# Fitting a nanobody to a Streptomyces carrier domain-containing protein

The target is a carrier domain-containing protein from Streptomyces, possibly a single domain of it: MSETAQNTEDLVLEQFRTYSGNGGMTATDDFFTAGGDSFTAVHASTAISALTGLDLAPSLLFAHRTARALAARIDDALPPGGTTEGTG

The starting binder is a nanobody (VHH): QVQLQESGGGLVQPGGSLRLSCAASGSISSDYLSGWYRQAPGKQREPVAISLSADITEYAEPVKGRFTISRDNAQNKVYLQMNSLKPEDTAVYYCWLDDIRTNVFSWGQGTQVTVSS

The site combines the target's helical residues S38, F39, V42, H43, T46, P58, S59, L60, F62 and A63 with loop residues D37 and D55 to A57. It offers nonpolar side chains interspersed with hydroxyl groups and some negative charge. Numbering is sequential along each chain and follows no antibody scheme.

All structures and effects here are computed rather than measured, with each effect drawn from a comparison of predicted interfaces. Each candidate makes one or more swaps in the template, the best binder so far.

## I50Y

Binder I50, in CDR2, rests against target F39 and V42. Swapping it for tyrosine is predicted to diminish binding, and the template stays. The candidate has no reliably predicted pose, so its contacts are unknown. A long ring with a polar tip may fit poorly in the space that isoleucine fills.

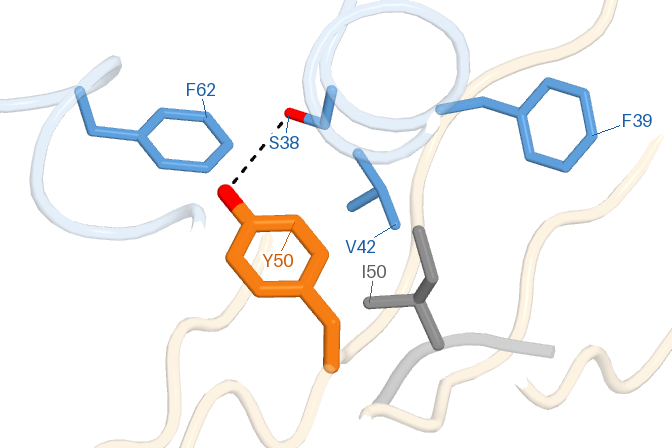
I50Y is shown with the old side chain in gray, the new one in orange, and target S38, F39, V42 and F62 in blue. In every panel, a dashed line is a polar contact in that particular model; the discussion ignores those that don't recur across predictions.

## L33M/E58D

Binder L33, in CDR1, touches target F62. Binder E58, in CDR2, hydrogen-bonds to the backbone of target F39 and lies near the like-charged D37. The pair is predicted to boost binding and becomes the template.

M33 reaches target S59 as well as F62. D58 trades the hydrogen bond for packing against F39, still near D37, and binder I50 gains contact with target S38. Flexible methionine may follow the surface better, though either swap could be responsible.

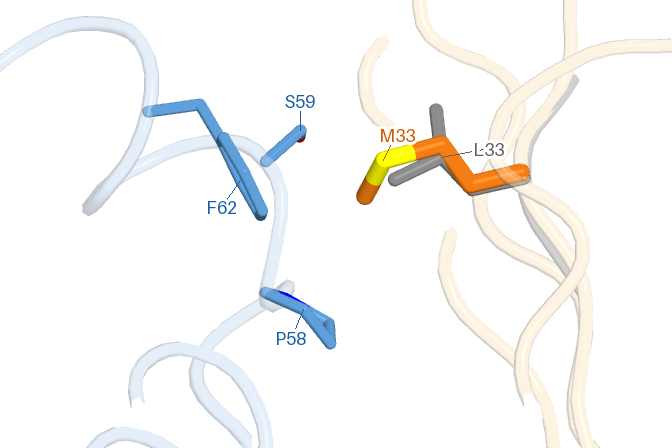
L33M is shown beside target P58, S59 and F62.

## M33N/D58K

Binder M33 covers target S59 and F62, while binder D58 meets F39 near D37. With asparagine and lysine in their places, the candidate comes out far behind in the prediction, and its placement is uncertain. Lysine might be expected to complement target D37, but any such benefit is perhaps outweighed by the loss of nonpolar cover over F62.

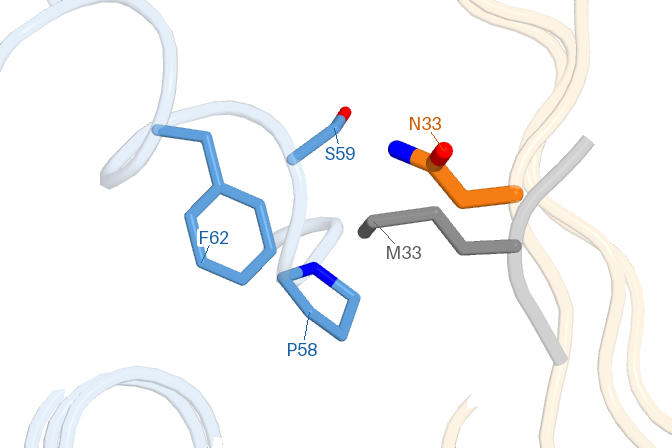
M33N appears with target P58, S59 and F62.

## L52M/D98S

Binder L52, in CDR2, contacts target S38 and F62. Binder D98, in CDR3, lies along target A57 to S59 and hydrogen-bonds to the backbone and side chain of S59. These swaps are predicted to be deleterious and are dropped.

M52 keeps leucine's partners, and S98 retains the hydrogen bonds but packs only against P58. Binder D58 gains a hydrogen bond to target S38, while binder I50 loses V42. Thinner packing may account for the decline.

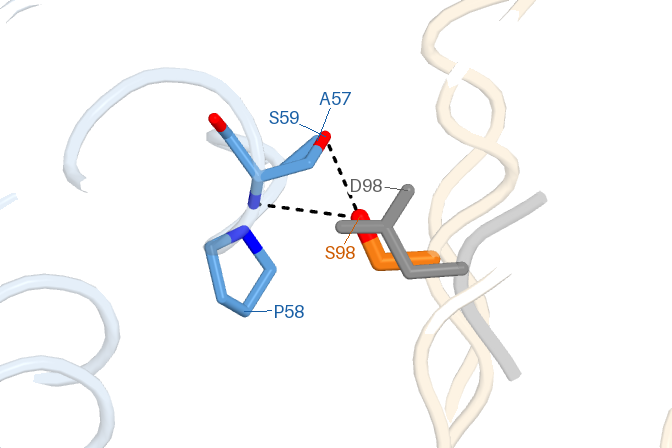
D98S is drawn against target A57, P58 and S59.

## I50T/F105H

Binder I50 sits against target S38, F39 and V42, and binder F105, in CDR3, spans target D55 to P58. Threonine and histidine here are predicted to destabilize the complex greatly. No dependable pose emerges. Both swaps put polar groups where hydrocarbon met the target, which may make burial more costly.

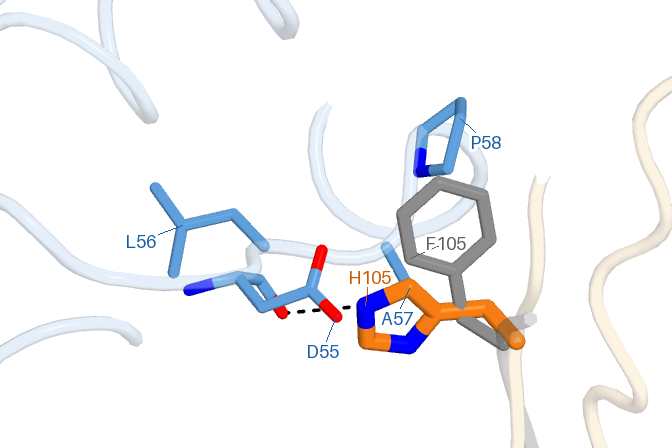
F105H is shown with target D55, L56, A57 and P58.

## D98W/F105V

This candidate replaces binder D98, the hydrogen-bonding partner of target S59, and binder F105, which lies over D55 to P58. It falls far behind in the prediction, without a trustworthy placement. Tryptophan is bulky and cannot accept hydrogen bonds as aspartate does, a plausible cause, although valine may also contribute.

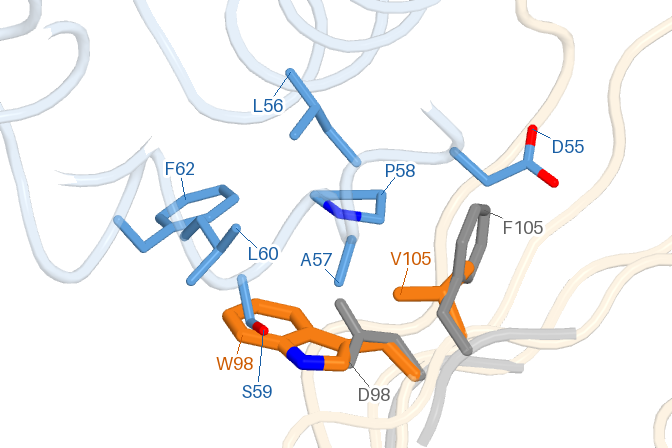
D98W/F105V is laid onto the template's pose beside target D55 to L60 and F62.

## I50V/D98E

Binder I50, against target S38, F39 and V42, loses a carbon, while binder D98, against A57 to S59, gains one. The prediction is for sharply diminished binding, and the pose is unresolved. Since both swaps preserve chemical character, size probably matters at one or both positions.

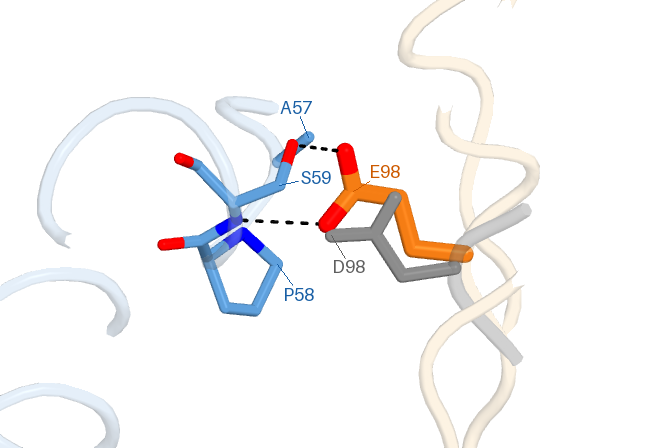
D98E appears beside target A57, P58 and S59.

## F105L

Leucine replaces the ring of binder F105, which lies across target D55 to P58. The swap is predicted to stabilize the complex and is carried forward.

L105 touches only A57 and P58, but nearby binder N103 now hydrogen-bonds to target S59 and meets L60. The smaller side chain may let CDR3 settle closer, so that the loop gains more than this one residue gives up.

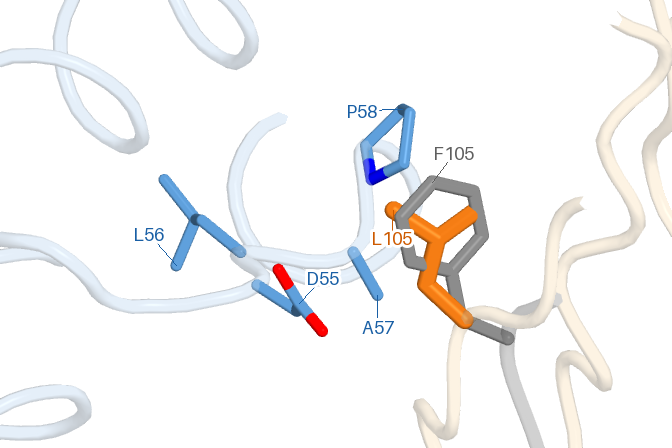
F105L is drawn with target D55, L56, A57 and P58.

## Y59H/D98E

Binder Y59, in CDR2, only grazes target F39, whereas binder D98 is closely engaged with A57 to S59. Together the swaps are predicted to be strongly deleterious.

H59 remains peripheral, and E98 keeps the hydrogen bonds to target S59 but loses P58. The longer acid may hold those bonds at the expense of a snug fit, though this small change in contacts hardly explains so large a drop.

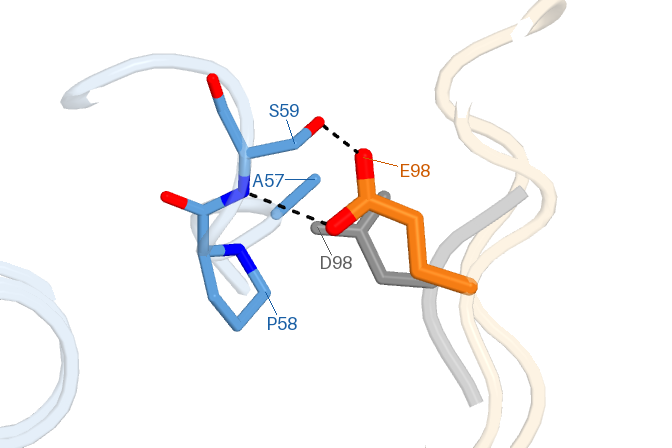
D98E is shown next to target A57, P58 and S59.

## S34M/N103K

Binder S34, in CDR1, has no consistent contact with the target, while binder N103 hydrogen-bonds to target S59 and touches L60. This candidate comes out ahead in the prediction and becomes the template.

M34 likewise has no lasting contact, K103 keeps L60 but loses the hydrogen bond, and binder L105 loses target P58. The contacts do not explain the gain. Methionine might improve the nanobody's internal packing, or lysine might suit the target's overall negative charge.

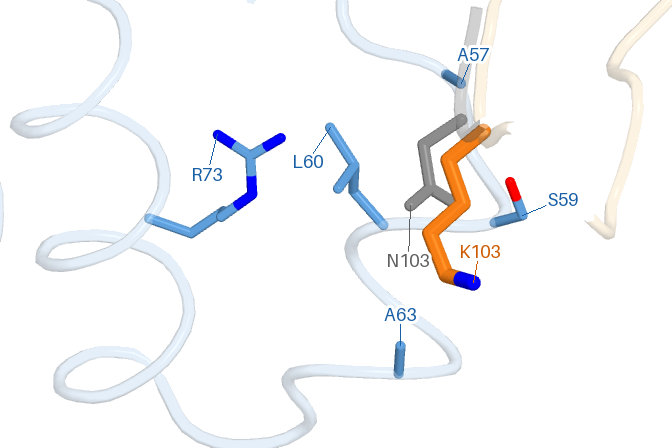
N103K appears among target A57, S59, L60, A63 and R73.

## W96L

Binder W96, in CDR3, bridges target V42 and P58. Leucine in its place is predicted to diminish binding severely, leaving no reliable pose. The broad indole ring probably joins two parts of the site that leucine is too small to span.

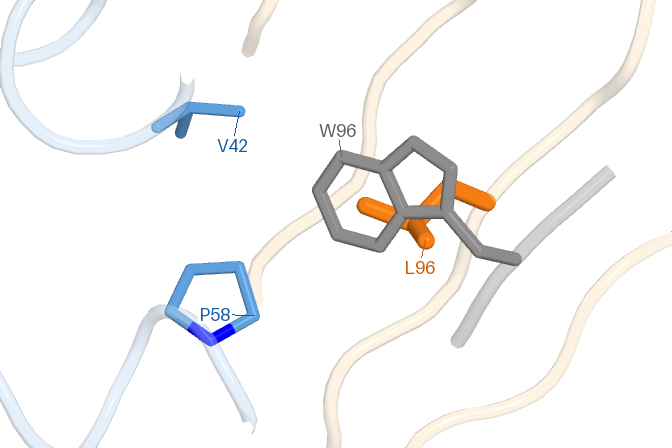
W96L is shown with target V42 and P58.

## L52Y/L105I

Binder L52 meets target S38 and F62, and binder L105 touches target A57. The double swap is predicted to destabilize the complex markedly, and the binder cannot be placed with confidence. Tyrosine may crowd F62, or isoleucine's branching near the backbone may disturb CDR3.

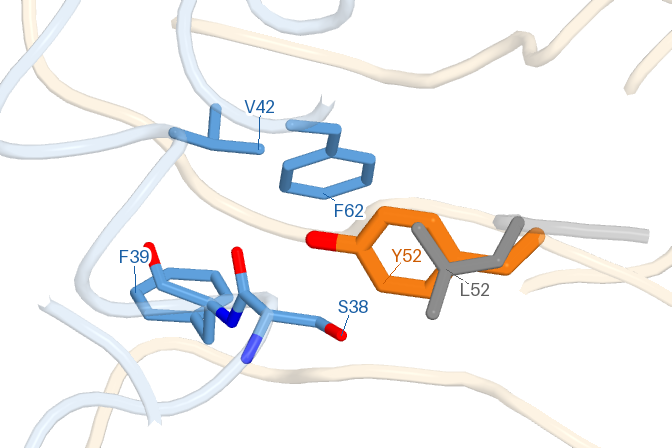
L52Y is laid onto the template's pose near target S38, F39, V42 and F62.

## L52F/D98L

Here binder L52, against target S38 and F62, becomes aromatic, and binder D98, bonded to target S59, becomes nonpolar. The prediction puts the candidate far behind, with no settled pose. Leucine resembles aspartate in shape but its side chain cannot hydrogen-bond, a likely cost to which the larger ring at 52 may add.

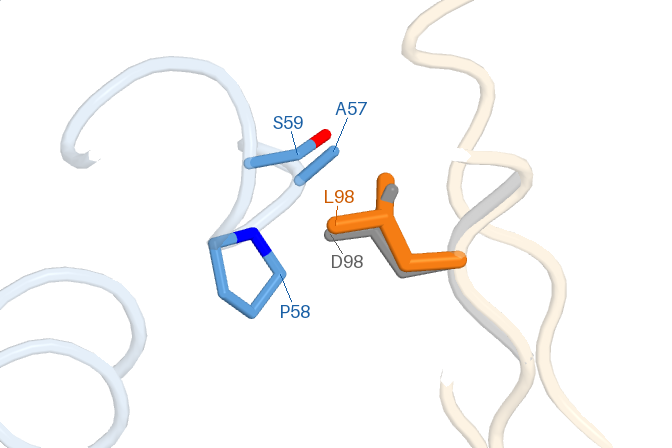
D98L is superimposed on the template's pose beside target A57, P58 and S59.

## L105F

Binder L105, which touches target A57, returns to the original phenylalanine. The reversal is predicted to be deleterious, so leucine stays.

The ring again spans target D55 to P58, but binder W96, D98 and K103 lose their contacts with target V42, A57 and L60, respectively. This supports the idea that a ring here makes its own contacts at its neighbors' expense.

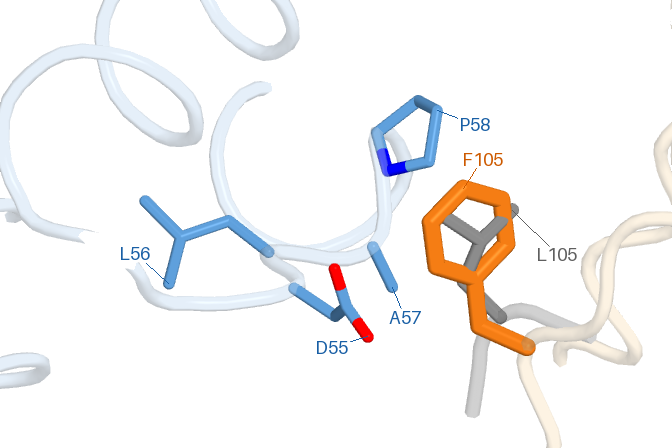
L105F is drawn beside target D55, L56, A57 and P58.

## Y59W/I100P

Binder Y59 skims target F39, and binder I100, in CDR3, just brushes target S59. Swapping both is predicted to diminish binding greatly.

The new residues stay at the margin, and binder M33 loses a contact that it makes with target P58 in the template. The contacts explain little. Proline may restrict the CDR3 backbone unfavorably, but tryptophan's share is unknown.

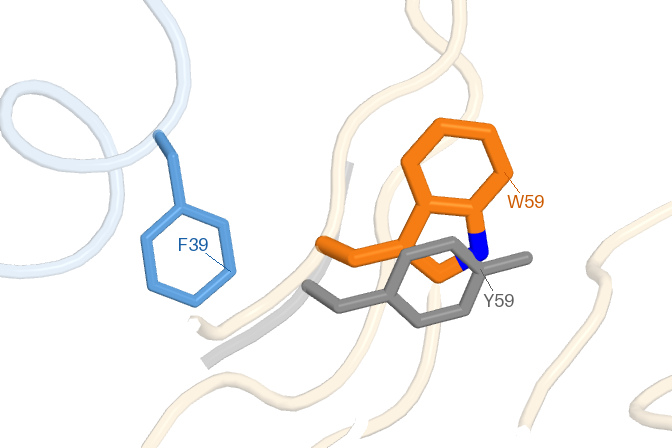
Y59W is shown with target F39.

## I50T

Threonine alone replaces binder I50 against target S38, F39 and V42. The swap is predicted to be highly deleterious, and no dependable pose is found. Taken with the tyrosine result, this suggests that the patch suits a medium-sized nonpolar side chain, with threonine too short and polar to serve.

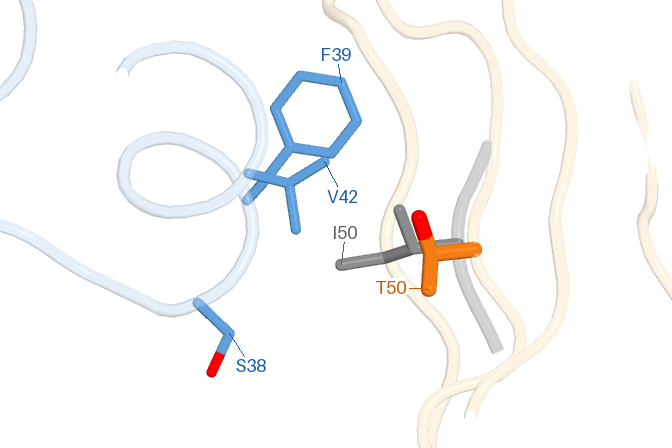
I50T is laid onto the template's pose with target S38, F39 and V42.

## D98E

Binder D98, lying along target A57 to S59 and hydrogen-bonded to S59, is lengthened with no accompanying swap. The candidate comes out far behind in the prediction, its placement unresolved. The charge is unchanged, so reach is the likely problem. This swap could also account for much of the loss in the earlier pairs that contain it.

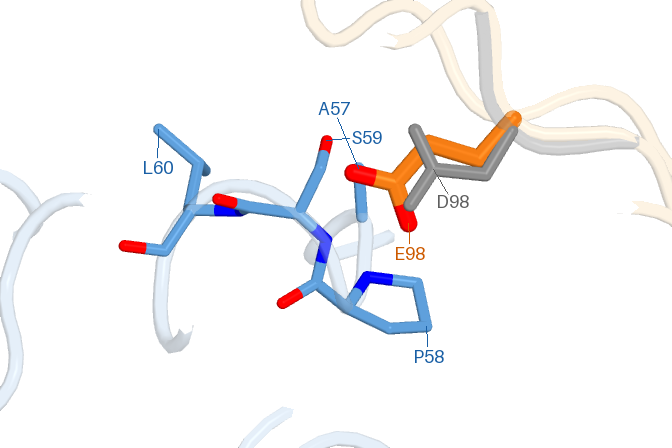
D98E is superimposed on the template's pose near target A57, P58, S59 and L60.

## The resulting design

The best design carries L33M/S34M/E58D/N103K/F105L: QVQLQESGGGLVQPGGSLRLSCAASGSISSDYMMGWYRQAPGKQREPVAISLSADITDYAEPVKGRFTISRDNAQNKVYLQMNSLKPEDTAVYYCWLDDIRTKVLSWGQGTQVTVSS

It comes out far ahead of the starting nanobody in the prediction, and its interface is modelled with moderate confidence.

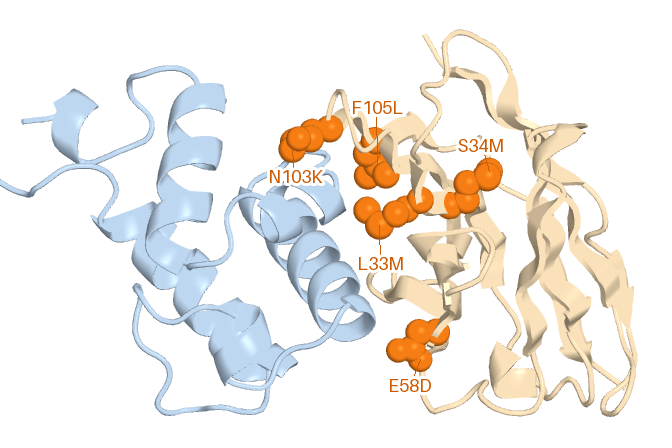
The whole final complex is shown with the target in pale blue, the binder in pale orange, and the side chains that differ from the start as orange spheres.

## What this target wants from a binder

The predictions favor nonpolar cover over target F39, V42, P58 and F62. Single swaps support isoleucine at binder position 50 and tryptophan at 96. Binder M33 and L52 cover F62, though the evidence for them comes only from pairs. The binder's framework adds untested contacts: P47 and A60 at target F39, Y37 at T46, and W107 at D55.

The favored polar anchor is a short aspartate at binder position 98, hydrogen-bonded to target S59. Nearby, leucine is preferred to phenylalanine at binder position 105, apparently because it lets its neighbors engage. Binder D58 against target F39, K103 against L60, and the noncontacting M34 belong to favorable pairs, with no separate credit established.

The predictions argue against tyrosine or threonine at binder position 50, leucine at 96 and glutamate at 98. Pairs that put an aromatic ring at 52, a nonpolar residue at 98 or proline at 100 also fare poorly. On this surface, modelled binding appears to depend on side-chain length and shape as well as chemical class.